The starting design was a 92-residue helical minibinder, modelled against a thioredoxin domain-containing protein from Rhizoctonia solani, possibly a single domain of it.

Target sequence: MAPIIEIASLPQLNRILEEAAESKKLAILDFYSTTCRPCKAIAPSYETFAEKYKNIVFLKCDIGAAEPVADEYGITTVPAFMFLKNEIKVDQVHGAGEISVKALETAIQKHGTGN

Starting binder sequence: MSKKEIKEKAIEIMKELIEKNKEEFLEKAKEYGKEVEEKAANLVKDYKEGDEEKLPEAADVVTFLIANNPIDYSIASYNFISDAFYPDDDDQ

Co-folded model of the target and the binder:
């Protein structure tokens, strides 16, 4: 399986979240757009986390291409990283730069270790 | 707009957001740890025309705090600040 799965629809997302919940895995959904420079800047860090934390389901969603997914979760600014456990949002991190990268890994460690 | 004009406008928007939300920035930054708290304190202290080298970090702190907390802002202002200090892909 590719380390980061592109989400194109709500049925696809819901199926993946259900499977992650059954396996007791954290899922993270990176909302981005193709014209967002901060999104491009943080993408390598997200890819590094996907390779480092193989027990977490890493997803991404282009808000321009899959608007119903962004609308379902109320996404108005990008990049936005939604943390989902048992199909329920448990955390989110917005923005890019070093502060956001640190916040992402902190949230990964907070939710990915079972607490 | 030129890159210089974009940055100048972003600085103006950031100054307005910081001035309007000083206490909230300091209070909410505590929730993200000592490093974020220190950055927010420095931002509030020196938010006027500061070191241009530190503007990308200031923009990241401002956008992080307003996007991750219930702070009034316009989405357009967020997007403008968020993008103003990031280079094109060719510059990375």

All structures were predicted, and every outcome was computed from their interfaces rather than measured.

Val36 in the binder's second helix and Val61 and Phe64 in its third gathered around target Ile99, while binder Glu35 formed a salt bridge with target Lys102. Binder Ala67 and Asn68 met His94 on a target strand. In the fourth helix, Ile75 and Tyr78 rested on the target loop at Thr76 and Thr77. Binder Tyr86 lay against target Arg37, Pro38, Ala41 and Ala96 and hydrogen-bonded to the Gly97 backbone. Binder Asp83 and Asp88 paired with target Arg37, and Asp89 with target Lys40.

The first candidate, S82L+Y86F+P87L, came out far ahead of the start in the prediction. All three swaps lay in the fourth helix. Leu82 settled against target Pro38, which serine had only grazed. Phe86 kept the tyrosine's packing without its hydrogen bond, and Leu87, like the proline, just reached target Arg37. Binder Asp90 replaced Asp88 as a partner of that arginine, and binder Asp60 came near the like-charged target Glu98. Added nonpolar surface and removal of a proline from a helix may both have helped. This became the best design so far.

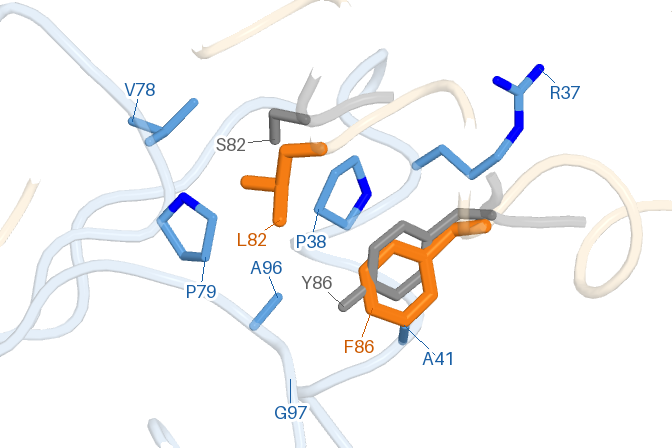
Y86F and S82L beside target Arg37, Pro38, Ala41 and Ala96, with old side chains in gray, new ones in orange and target residues in blue. Here and below, any dashes link polar atoms that lie close in one sampled model; the description keeps to bonds found in a majority of the models.

V36I+A76D+L82A was predicted to be deleterious relative to that design. Ile36 made fuller contact with target Ile99, and binder position 76 had no stable partner before or after. Ala82 still met target Pro38, but binder Phe86 left target Pro38 and Ala41 and touched Gly97. The larger leucine may have helped position the ring, although that swap was not tested alone.

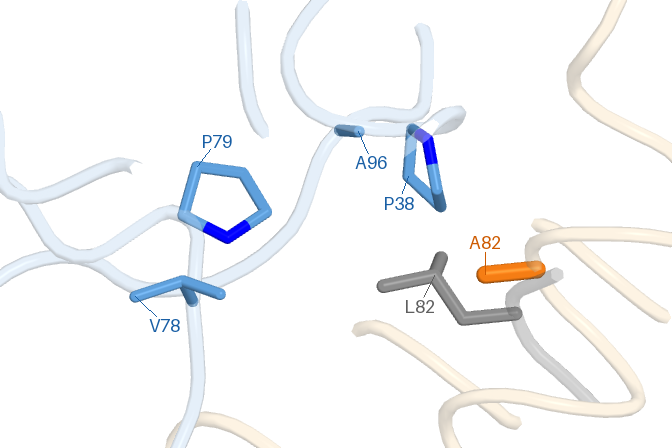
L82A with target Pro38, Val78, Pro79 and Ala96.

The reversion F86Y came out behind in the prediction. Tyrosine regained the hydrogen bond to the target Gly97 backbone and stayed on Ala96, but gave up Arg37, Pro38 and Ala41. Satisfying the hydroxyl apparently drew the ring away from the target helix, and the polar bond did not repay the lost packing. Phe86 was kept.

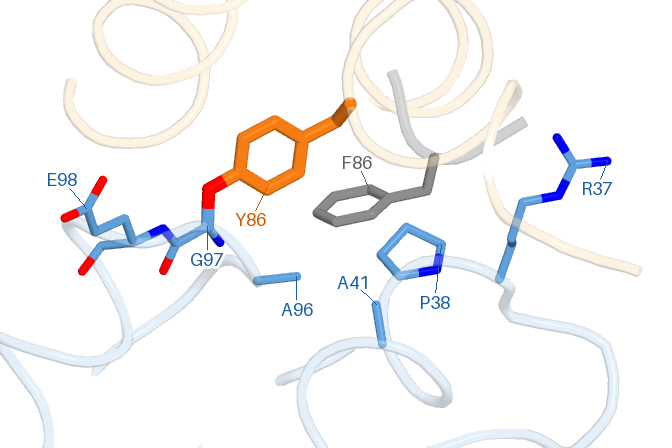
F86Y with target Arg37, Pro38, Ala41, Ala96 and Gly97.

For D60E+F64H+F86D, the predicted effect was strongly deleterious. Binder Asp60, in the third helix, had lain against target Gly97 and Ile99 and hydrogen-bonded to the backbone of Glu98 and Ile99. Binder Phe64 had covered target Ile99, Ser100 and Ala103. The candidate could not be placed reliably, so its new contacts were unknown. Making both phenylalanine sites polar probably removed much of the hydrophobic interface.

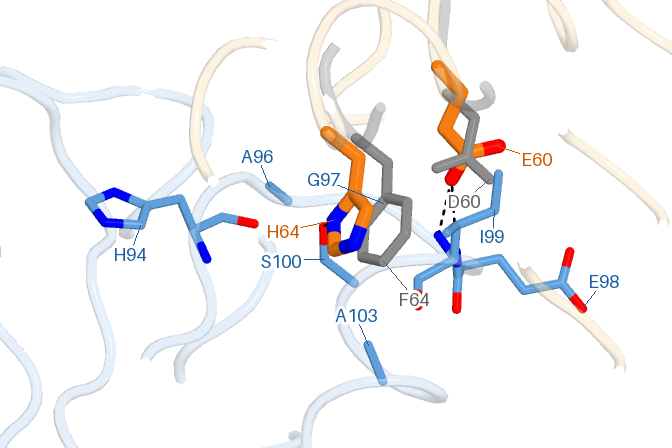
D60E and F64H near target Gly97, Glu98, Ile99, Ser100 and Ala103.

L82S+L87F+D90E fell behind the best design so far in the prediction. Phe87 gained packing against target Arg37, but Glu90 lost the aspartate's salt bridge to it, and Ser82 only skimmed target Pro38. Binder Phe86 also slipped off target Ala41 and Ala96. Keeping the negative charge at position 90 was therefore not enough to keep the ion pair in this combination.

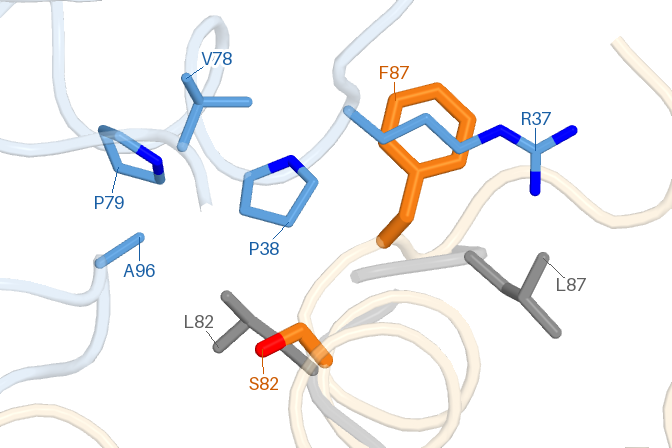
L82S and L87F with target Arg37, Pro38, Val78 and Ala96.

On its own, E35K was predicted to be strongly deleterious. The glutamate in the binder's second helix had formed a salt bridge with target Lys102, and with lysine there no dependable binding arrangement emerged. The likely cause was that an attraction had become a repulsion between positive side chains.

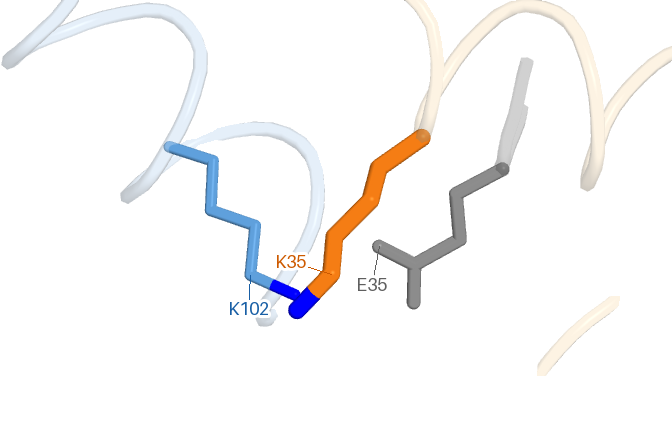
E35K opposite target Lys102.

The prediction put F64Y+D83F+F86M far behind. These swaps added a hydroxyl to the ring on target Ile99, removed an acid paired with target Arg37, and replaced the ring on target Pro38 with a flexible chain. Any of them could have disturbed the fit, and the modelled complex was too uncertain to distinguish among them.

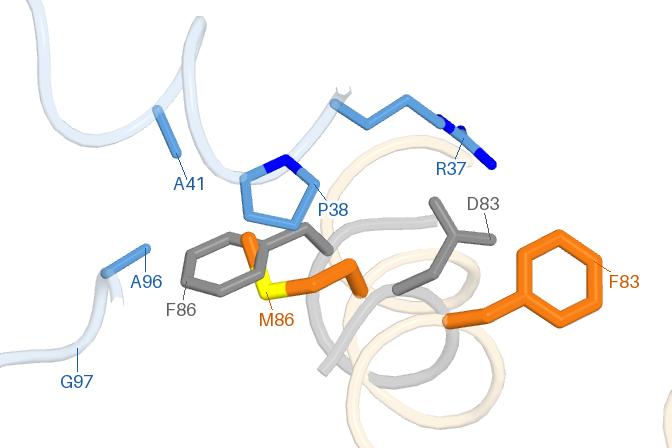
F86M and D83F beside target Arg37, Pro38, Ala41 and Ala96.

D60L+F86M+D90V was predicted to be highly deleterious, and the binder had no settled position. Unlike Asp60, a leucine side chain could not hydrogen-bond to the target backbone at Glu98 and Ile99, and valine could not replace the Asp90 salt bridge to target Arg37. The Phe86 ring was gone too. Hydrophobic groups seemed poor substitutes where the target offered specific polar partners.

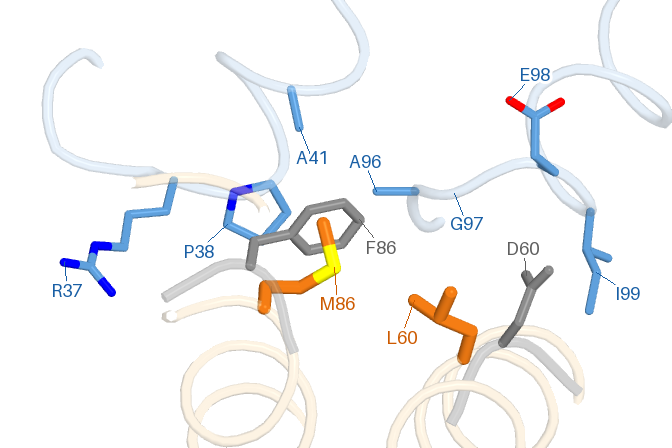
D60L and F86M with target Arg37, Pro38, Gly97, Glu98 and Ile99.

The candidate E35Q+D60S+D89K came out far behind in the prediction, without a trustworthy placement. Binder Asp89 had only brushed target Ala41, whereas Glu35 had paired with target Lys102 and Asp60 had bonded to the target backbone. Those latter losses were the more plausible causes, though the combined shift toward positive charge may also have counted.

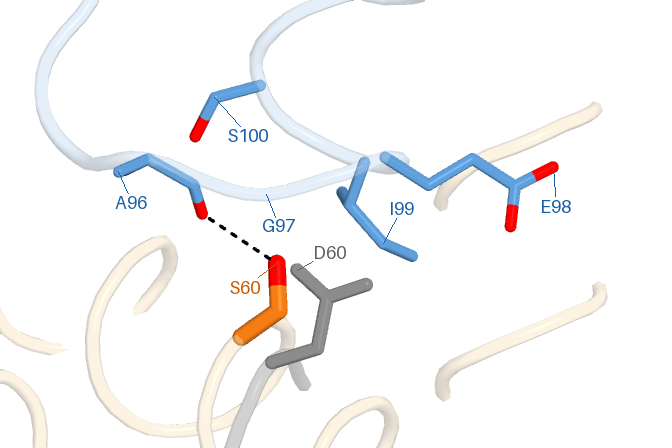
D60S near target Gly97, Glu98, Ile99 and Ser100.

Lengthening a binder loop residue with N68Q was predicted to be deleterious. Glutamine preserved both the packing on target His94 and the hydrogen bond to its backbone. Elsewhere, however, binder Phe86 lost target Pro38, Ala41 and Ala96. Holding the same bond with an extra methylene may have shifted the binder enough to loosen that patch.

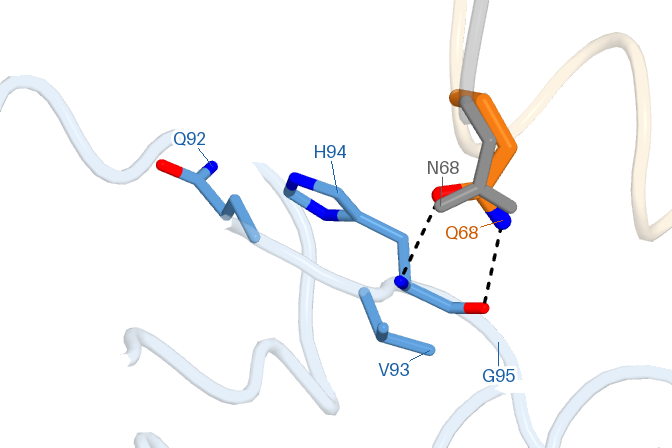
N68Q alongside target Gln92, Val93, His94 and Gly95.

E35I+D60E+F64L trailed by a wide margin in the prediction, and no credible complex was obtained. Isoleucine removed the charge facing target Lys102, glutamate lengthened the acid at the target Glu98 and Ile99 backbone, and leucine offered a smaller surface to target Ile99 and Ala103. All three swaps faced the same target helix, and their effects could not be separated.

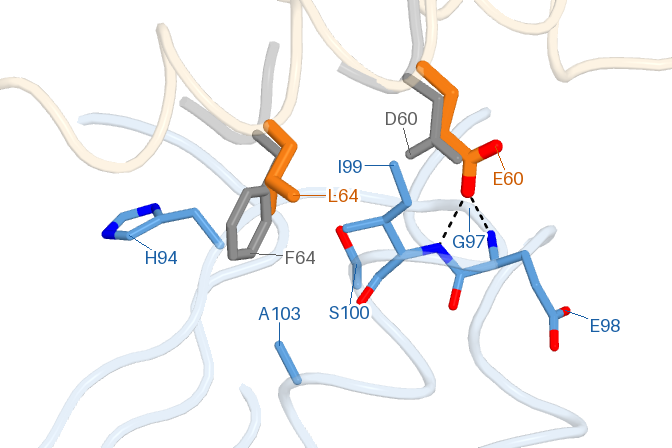
D60E and F64L with target Glu98, Ile99, Ser100 and Ala103.

A strongly deleterious effect was predicted for D60M alone, which left the binder's position unresolved. Methionine would have removed the like-charge approach to target Glu98, but also the carboxylate that bonded to the backbone of Glu98 and Ile99. These residues begin a target helix, where exposed amide groups commonly welcome a short acidic side chain. That capping role probably outweighed any repulsion.

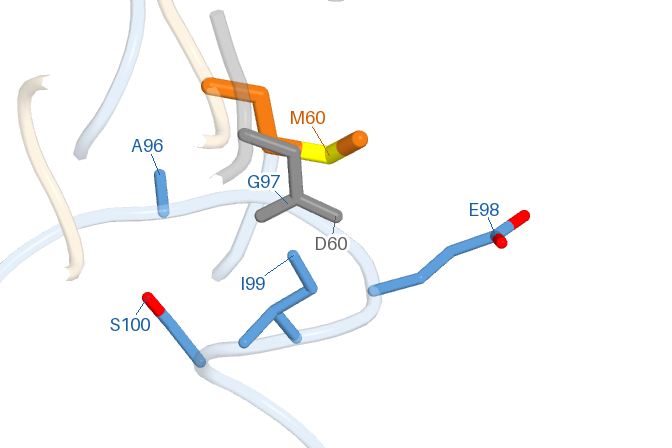
D60M beside target Gly97, Glu98, Ile99 and Ser100.

F85M came out far ahead in the prediction. In the fourth helix, Phe85 had made no lasting target contact, and methionine only just reached target Gly97. Binder Ile75 regained target Thr76, and binder Asp60 no longer sat close to the charge of target Glu98. Binder Asp90 lost its packing on target Arg37 but kept the salt bridge. A subtle reseating was possible, but the contacts did not fully explain so large a gain. Met85 was carried forward in the new best design so far.

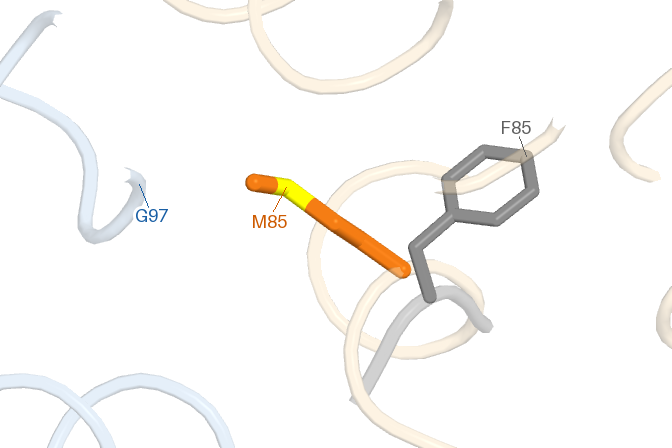
F85M near target Gly97.

Against that design, D60T+F86A+D89S was predicted to be strongly deleterious, and its docking was unreliable. Threonine lacked the carboxylate that had engaged the target Glu98 and Ile99 backbone, and alanine was probably too small to span target Arg37, Pro38, Ala41 and Ala96. Binder Asp89 had made only marginal contact and presumably mattered less.

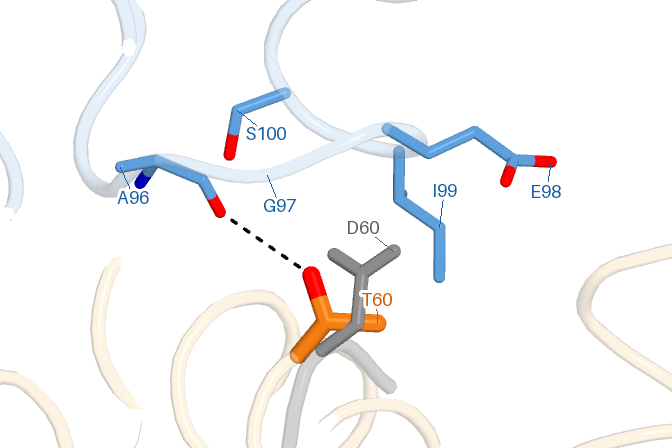
D60T with target Ala96, Gly97, Glu98 and Ile99.

With V61W+Y73H+D83Q, the binder dropped far behind in the prediction. Trp61 stayed on target Ile99, and His73, in a loop, lost the tyrosine's faint contact with target Thr77. Gln83 lay against target Pro38 instead of pairing with Arg37, and binder Tyr78 lost its hydrogen bond to the target Gly95 backbone. The missing polar interactions or the bulk of tryptophan could have been responsible.

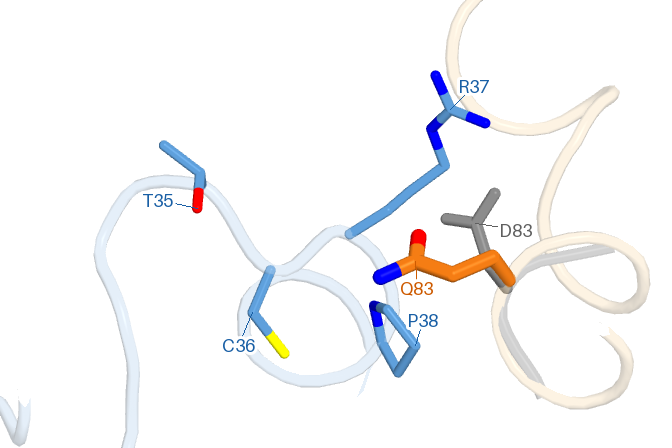
D83Q beside target Thr35, Cys36, Arg37 and Pro38.

L82Y+F86Y+D89Y was predicted to be highly deleterious despite new local contacts. Tyr82 reached beyond target Pro38 to Gly95 and Ala96, both Tyr82 and Tyr86 hydrogen-bonded to the target Ala96 backbone, and Tyr89 rested on target Ala41. Earlier in the same binder helix, however, Ile75 and Tyr78 lost their packing on the target loop at Thr76 and Thr77. The bulky rings may have levered that end of the helix away.

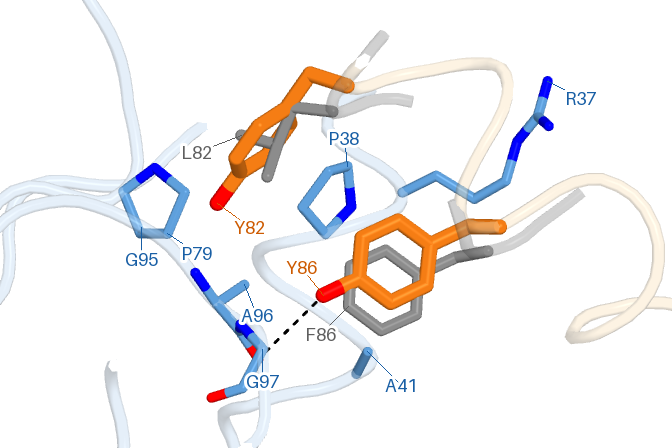
F86Y and L82Y among target Arg37, Pro38, Ala41, Gly95 and Ala96.

The prediction placed N79Q behind the best design so far. Asparagine in the fourth helix had scarcely met target Thr77, whereas glutamine formed a hydrogen bond to the target Val78 backbone. Nothing was lost elsewhere, so the contacts did not account for the result.

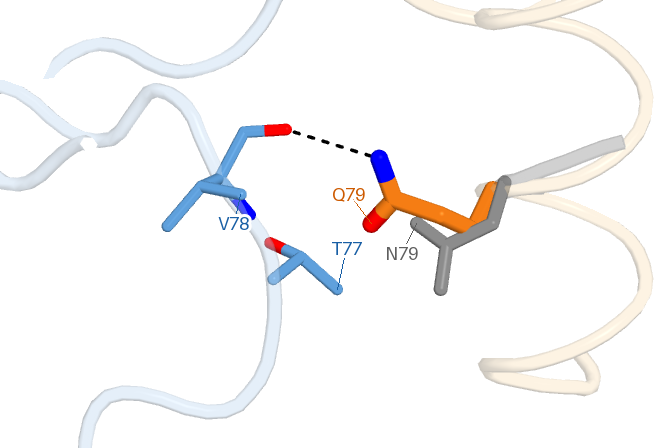
N79Q with target Thr77 and Val78.

P70G was predicted to be neutral. Neither residue at this binder loop position engaged the target consistently, and although binder Ile75 lost target Thr76, the added flexibility appeared to be tolerated. The swap was not carried forward.

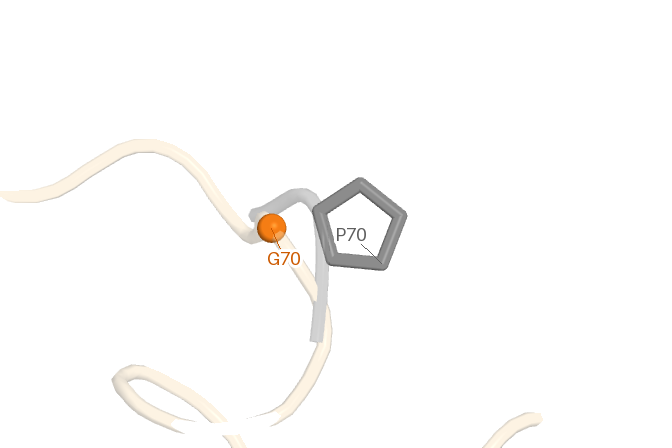
P70G in the binder, with no target residue close enough to be drawn.

The best design overall carried S82L+F85M+Y86F+P87L. It came out far ahead of the start in the prediction, with a confidently modelled interface.

Final binder sequence: MSKKEIKEKAIEIMKELIEKNKEEFLEKAKEYGKEVEEKAANLVKDYKEGDEEKLPEAADVVTFLIANNPIDYSIASYNFILDAMFLDDDDQ

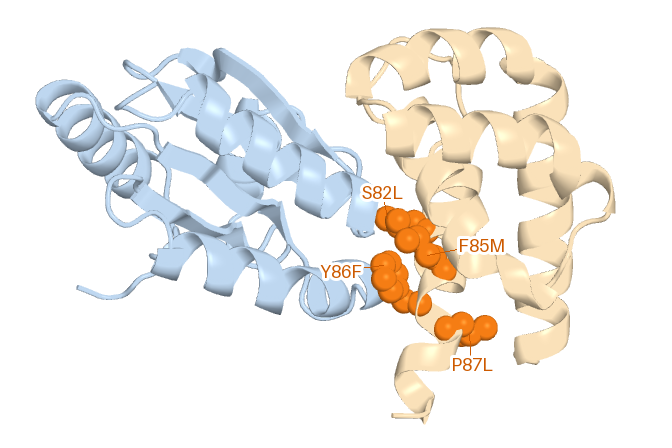
The whole final complex, with the target in pale blue, the binder in pale orange and side chains that differ from the start as orange spheres.

The predictions favored a binder that held two helical patches of the target and the strand and loops between them. At the patch around target Ile99, they favored aspartate at binder position 60 for the exposed backbone and glutamate at 35 for target Lys102, each supported by a single swap. Every candidate that replaced either fell far behind. Binder Val61 and Phe64 supplied nonpolar cover, although they were varied only in combinations.

At the patch around target Arg37 and Pro38, the predictions favored phenylalanine over tyrosine at binder position 86 and methionine over phenylalanine at 85. Leucine at 82 and 87 and aspartate at 83 and 90 had support only from combined swaps. Between the patches, the short amide of binder Asn68 suited target His94, while binder Ile75 and Tyr78 covered target Thr76 and Thr77. The changes to avoid, by these predictions, were removing or lengthening the paired acids, replacing the interface phenylalanines, and adding bulk or hydrogen bonds at the expense of existing packing.